The starting design is a helical minibinder of 92 residues, and its target is a type III secretion protein from Thalassomonas, possibly a single domain of it. All structures and binding outcomes described here are computed predictions, not laboratory measurements.

Target sequence: MFKKLQIDWLVLMANLYIQQEKFTKALCLLEAAQLQAPERADIKKGLAFTFLELGEGRRCLDVLKMLRDQPFSKDEKASLLLLQSRALWSCGDHDKAQRAIQARIAMLATEARG

Starting design: DRKKIRNEFLLSEEELLEIFKKHKKFFKKPLKALLKKFLGSDDEKLKEVDEKFKKLSEKEAYEYFVDEMYDVMEKIESDEELKEMIKIVKEV

The binder's first helix and the following loop set Ile5, Arg6, Phe9 and Leu10 against a target patch that includes Ile18, Phe49, Leu82 and Leu83. Helix 2 runs along target Leu5, Asp8, Trp9 and Leu12, while helix 4 covers target Met13, Leu16 and Tyr17. Helix 5 meets target Phe2, Trp9 and Leu29. Each round makes substitutions in the parent, the best binder design up to that point, and is judged against it.

## Round 1

His23Met with Met85Ala is predicted to be severely damaging. In helix 2, methionine keeps the histidine's contact with target Leu5 but loses its hydrogen bond to target Asp8. In helix 5, alanine is too short to reach target Trp9 and Leu29 as Met85 does. Either loss could explain the result.

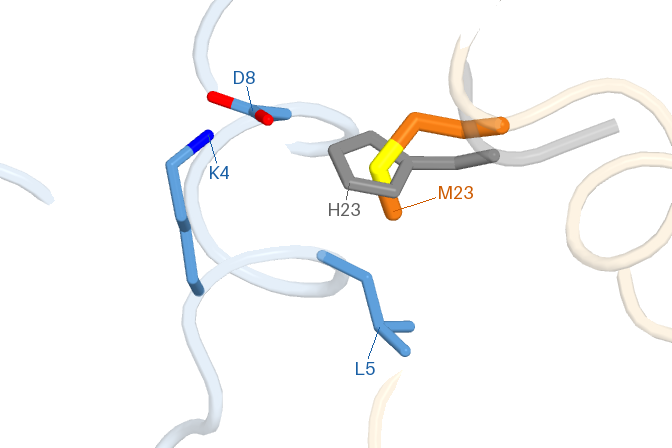
His23Met beside target Lys4, Leu5 and Asp8, with the old side chain in gray, the new one in orange and target residues in blue. Only one of the repeated predictions is pictured each time, with dashes for its possible hydrogen bonds; the text follows the consensus of the predictions, so the two can differ.

## Round 2

With Arg2Tyr, Phe65Asp, Glu77Asn and Val89Met, computed binding goes down sharply. In the parent, Phe65 rests on target Met13 and Val89 on target Trp9. The variant cannot be placed reliably, so its contacts are unknown, although a charged aspartate facing nonpolar surface is a plausible liability.

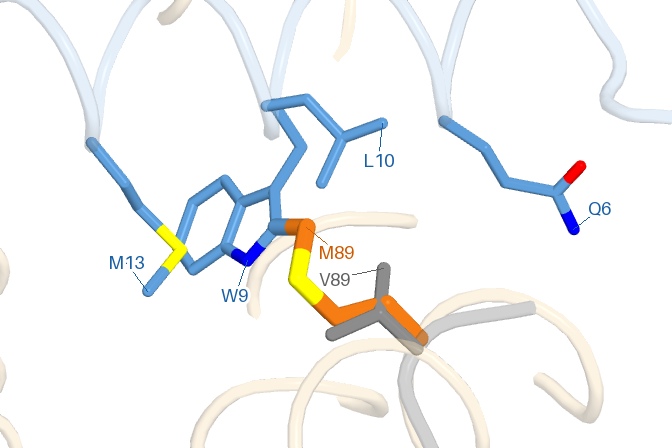
Val89Met with target Gln6, Trp9, Leu10 and Met13.

## Round 3

Phe20Val and Glu77Leu reduce predicted binding. Before and after, binder position 20 only grazes target Leu12, and loop position 77 only grazes target Lys25. Farther away, binder Leu10 leaves target Lys45 and Phe49, but the substituted residues' own contacts do not explain the decline.

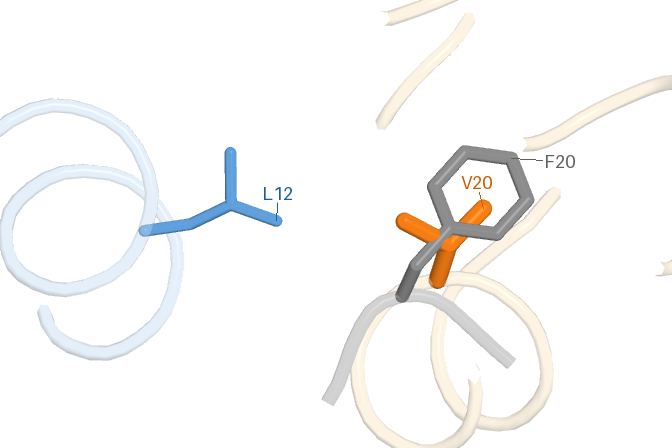
Phe20Val next to target Leu12.

## Round 4

Leu10Ile with Pro30Leu is predicted to be tolerated, with no clear gain, so the parent stays. In the loop, isoleucine holds target Ile18 and Phe49 but gives up target Lys45. In helix 2, leucine settles against target Trp9, which proline hardly reaches. The two effects may be small or may cancel.

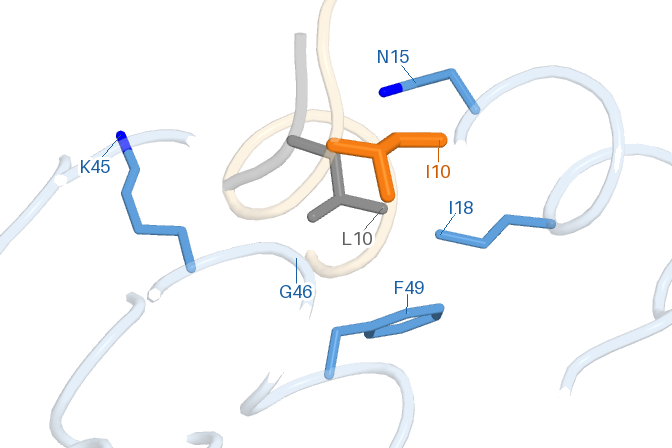
Leu10Ile among target Asn15, Ile18, Lys45 and Phe49.

## Round 5

After Leu82Phe and Lys90Glu, both in helix 5, the modelled interaction gets weaker. Phenylalanine meets the same target residues as leucine: Tyr17, Lys25, Cys28 and Leu29. Glutamate retains target Phe2 and Gln6 and adds a hydrogen bond to the backbone of target Met1. These contacts offer no evident cause.

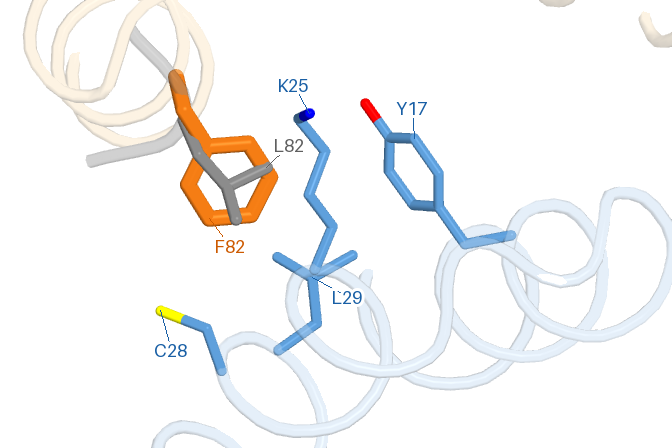
Leu82Phe with target Tyr17, Lys25, Cys28 and Leu29.

## Round 6

Arg2Tyr, Leu10Tyr, Leu11Tyr and Phe20Trp are together predicted to destabilize the complex. Binder Tyr2 gains packing around target Phe23 and Phe49, and binder Tyr11 lies against target Val11, Asn15 and Asp42. However, binder Tyr10 loses target Lys45 and Phe49, and binder Trp20 finds no stable partner. Large rings may fit poorly at these last two sites.

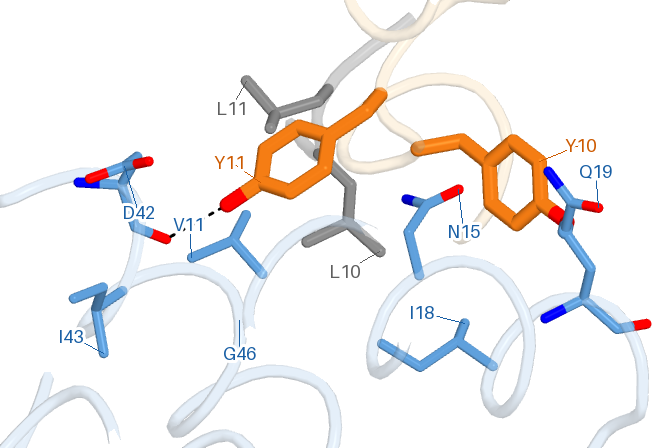
Leu10Tyr and Leu11Tyr near target Val11, Asn15, Ile18 and Asp42.

## Round 7

Glu8Arg with Ile19Thr lowers computed binding. Binder position 8 stays at the fringe of target Ser79, and threonine, like isoleucine, touches target Asp8. One helical turn away, however, binder His23 loses its hydrogen bond to that aspartate, a possible cause shared with round 1.

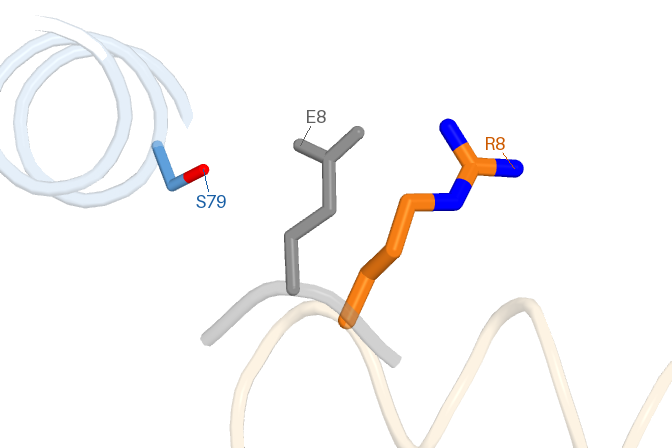
Glu8Arg beside target Ser79.

## Round 8

Leu11Tyr with Glu74Leu improves predicted binding, and both are carried forward. The loop leucine only skims the target, whereas tyrosine lies against target Val11 and hydrogen bonds to target Asp42. Binder position 74 remains marginal to target Lys22. Tyrosine, offering both a ring and a hydroxyl, is the likelier contributor, though it is not tested alone. If so, the accompanying substitutions outweigh it in round 6.

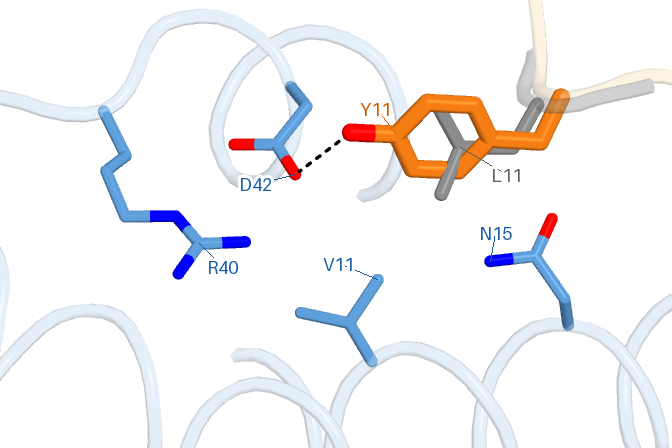
Leu11Tyr with target Val11, Asn15, Arg40 and Asp42.

## Round 9

Ile19Glu and Lys90Ala make the modelled interaction much weaker. Alanine preserves the contact with target Phe2 and the backbone hydrogen bond to target Gln6. Glutamate brings a negative charge close to target Asp8, and binder His23 again loses its hydrogen bond there. Repulsion between the two acids is a reasonable explanation.

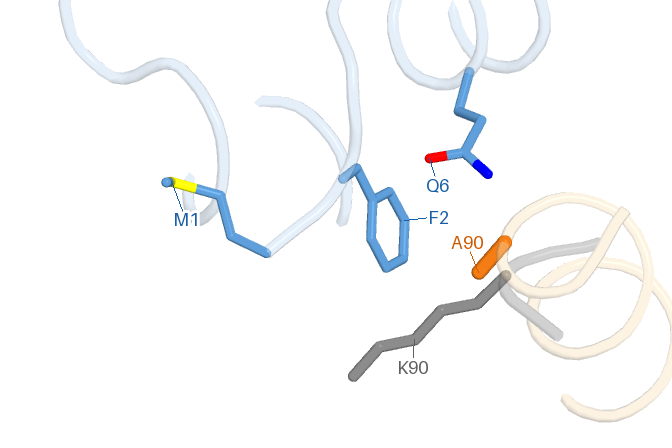
Lys90Ala with target Met1, Phe2 and Gln6.

## Round 10

The combination of Arg2Leu, His23Tyr, Pro30Val and Met73Glu is predicted to be advantageous and becomes the parent. Binder Leu2 trades the salt bridges that arginine makes with target Glu21 and Glu53 for nonpolar contact with target Phe49 and Leu52. Binder Tyr23 preserves the hydrogen bond to target Asp8, and binder Val30 reaches target Trp9. In helix 4, Glu73 leaves target Met13 and Leu16 and forms a salt bridge with target Lys25. No single substitution can be credited.

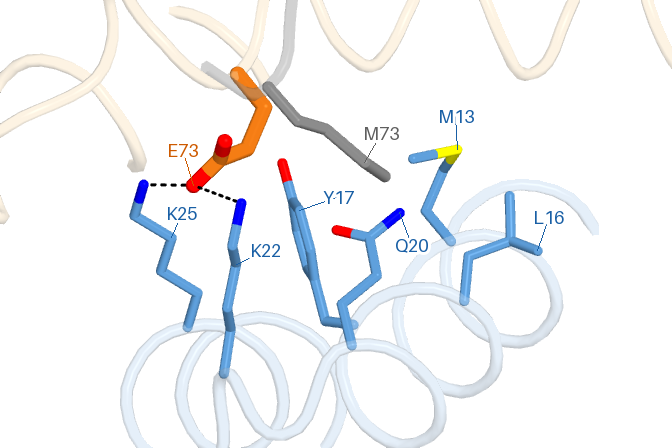
Met73Glu among target Met13, Leu16, Tyr17, Lys22 and Lys25.

## Round 11

With Asp1Tyr, Arg6Trp, Phe27Glu and Met69Trp, predicted binding is greatly reduced. Binder position 1 loses its salt bridge to target Arg86. Binder Glu27 replaces aromatic packing against target Trp9 and Leu12 with a hydrogen bond to that tryptophan, which binder Leu34 also ceases to touch. Both new tryptophans keep or extend the earlier contacts, so the lost charge pair and nonpolar cover seem the likelier causes.

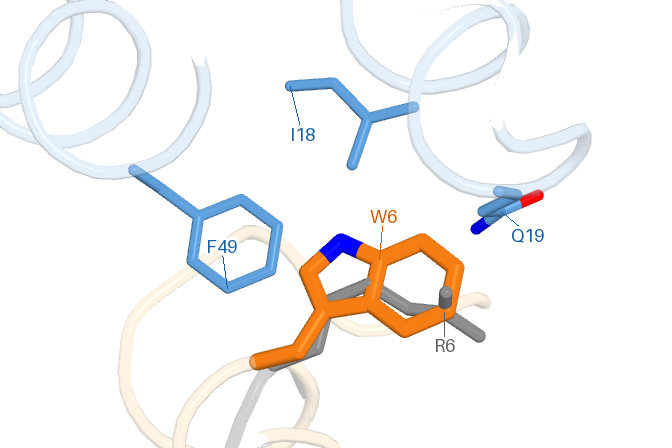
Arg6Trp with target Ile18, Gln19 and Phe49.

## Round 12

Phe20Leu with Phe65His is predicted to be damaging. Binder position 20 still only brushes target Leu12. In helix 4, the smaller, more polar histidine loses phenylalanine's firm contact with target Met13. Like round 2, this suggests that position 65 suits a nonpolar side chain.

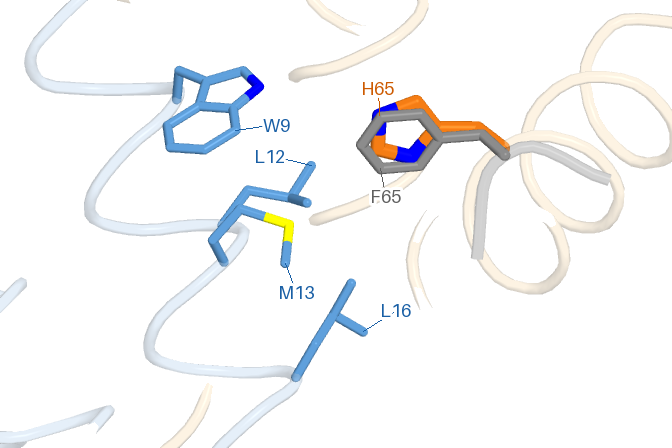
Phe65His near target Trp9, Leu12, Met13 and Leu16.

## Round 13

Following Leu16Ile and Ile86Thr, computed binding goes down. Binder Ile16 keeps target Leu12 but loses target Asn15. In helix 5, Thr86 keeps target Phe2 but loses target Leu10 and Leu29, probably because a smaller, polar side chain fills this hydrophobic site less well.

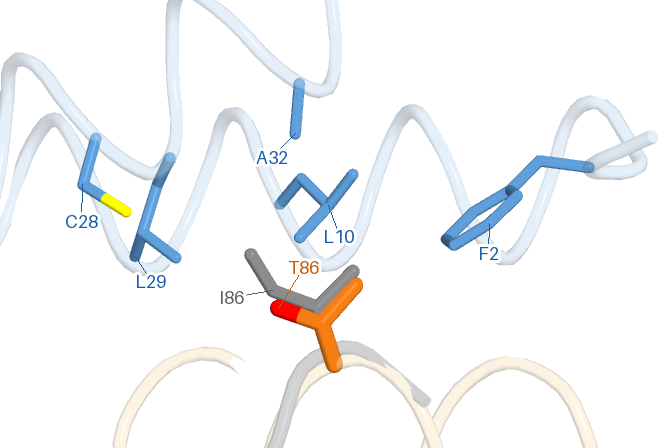
Ile86Thr among target Phe2, Leu10, Cys28, Leu29 and Ala32.

## Round 14

Leu2Arg, Arg6Ile, Ala61Gln and Glu73Met leave predicted binding essentially unchanged, and the parent is retained. Binder Arg2 regains salt bridges to target Glu21 and Glu53, while binder Met73 exchanges target Lys25 for target Met13 and Leu16. Binder Ile6 still covers target Ile18 and Phe49, and position 61 lies off the interface. Two substitutions from round 10 are thus reversed at no net cost, suggesting that positions 2 and 73 can use either charge pairing or nonpolar packing.

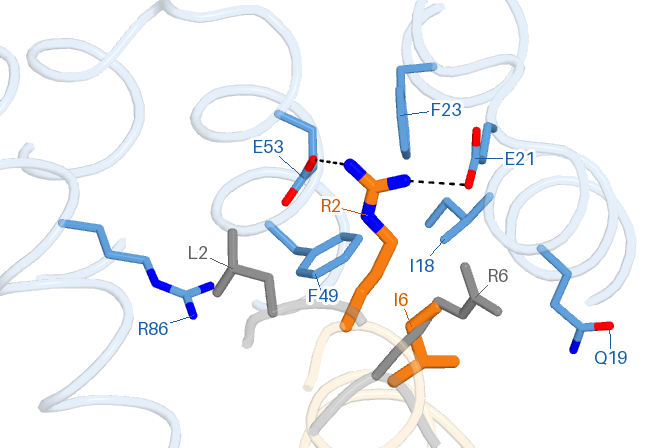
Leu2Arg and Arg6Ile with target Ile18, Glu21, Phe23, Phe49 and Glu53.

## Round 15

Leu2Ile, Ile5Leu, Tyr11Trp and Lys90Glu weaken the modelled interaction. In helix 1, position 2 shifts from target Leu52 to Glu53, and position 5 from target Ser79 to Leu83. Tryptophan still hydrogen bonds to target Asp42 but loses target Asn15, while binder Glu90 keeps lysine's contacts. Binder Glu73 also loses its salt bridge, so the cost may be spread over several sites.

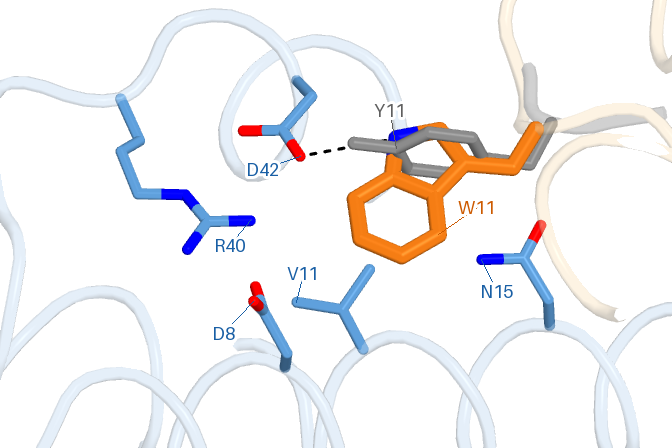
Tyr11Trp with target Asp8, Val11, Asn15, Arg40 and Asp42.

## Round 16

Tyr11Glu with Lys90Arg is predicted to destabilize the complex. Arginine reproduces lysine's contacts. Glutamate loses tyrosine's packing against target Val11 and puts a like charge beside target Asp42 in place of a hydrogen bond, which probably accounts for the decline.

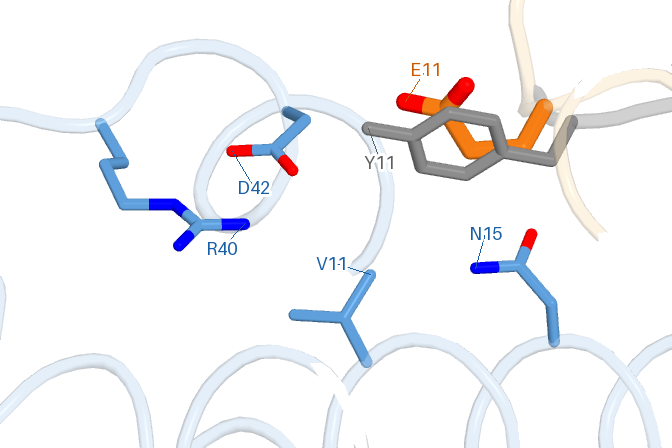
Tyr11Glu with target Val11, Asn15, Arg40 and Asp42.

## Round 17

With Leu2Lys, Leu16Glu, Phe20Asn and Phe26Tyr, computed binding falls steeply. Binder Lys2 loses target Phe49 and Leu52, and binder Asn20 has no lasting contact, whereas binder Tyr26 keeps target Leu5, Gln6 and Trp9. Binder Glu16 gains hydrogen bonds to target Asn15 and Gln19 but sets a charge against target Leu12. The new polar contacts apparently do not repay the loss of hydrophobic side chains.

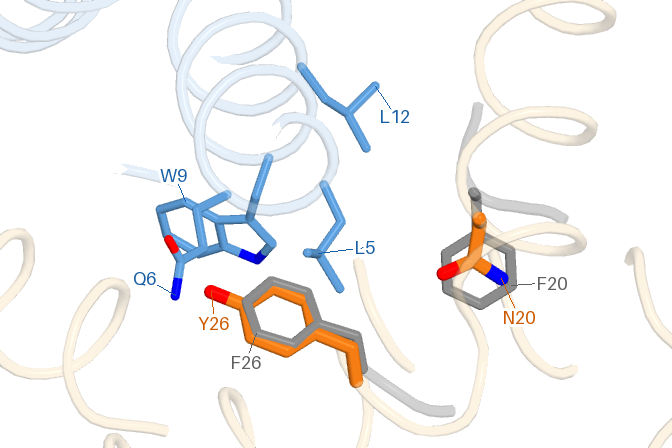
Phe26Tyr and Phe20Asn with target Leu5, Gln6, Trp9 and Leu12.

## The resulting design

The best design overall is the one from round 10. It carries Arg2Leu, Leu11Tyr, His23Tyr, Pro30Val, Met73Glu and Glu74Leu. Its predicted binding is improved over the start, and its interface is modelled with confidence.

Final sequence: DLKKIRNEFLYSEEELLEIFKKYKKFFKKVLKALLKKFLGSDDEKLKEVDEKFKKLSEKEAYEYFVDEMYDVELKIESDEELKEMIKIVKEV

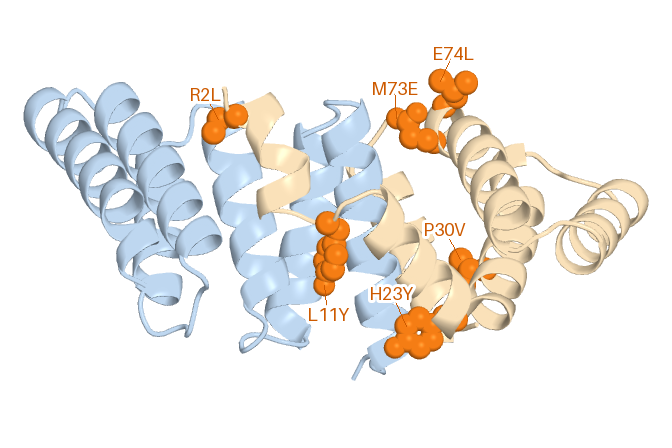
The whole final complex, with the target in pale blue, the binder in pale orange and side chains that differ from the start as orange spheres.

## What this target wants from a binder

The predictions favor a broad hydrophobic interface with a few well-matched polar contacts, although every preference is inferred from substitutions made in groups. Binder Phe26, Phe27, Val30, Leu34, Met85 and Val89 surround target Trp9. Binder Leu16, Phe65 and Ile86 cover target Leu12, Met13 and Leu29, respectively, and binder Ile5, Phe9 and Leu10 occupy the patch around target Phe49 and Leu83.

Among polar contacts, the predictions favor tyrosine at binder position 11, facing target Asp42, and histidine or tyrosine at position 23, hydrogen bonded to target Asp8. There appears to be more freedom at binder position 2, with leucine or arginine, and at position 73, with glutamate or methionine.

The predictions disfavor acidic residues at binder positions 11 and 19, next to the target's aspartates, and smaller or more polar residues at positions 16, 27, 65, 85 and 86. Every variant that replaces binder Phe20 or Lys90 also has weaker predicted binding, so keeping both is prudent even though their contacts do not show why.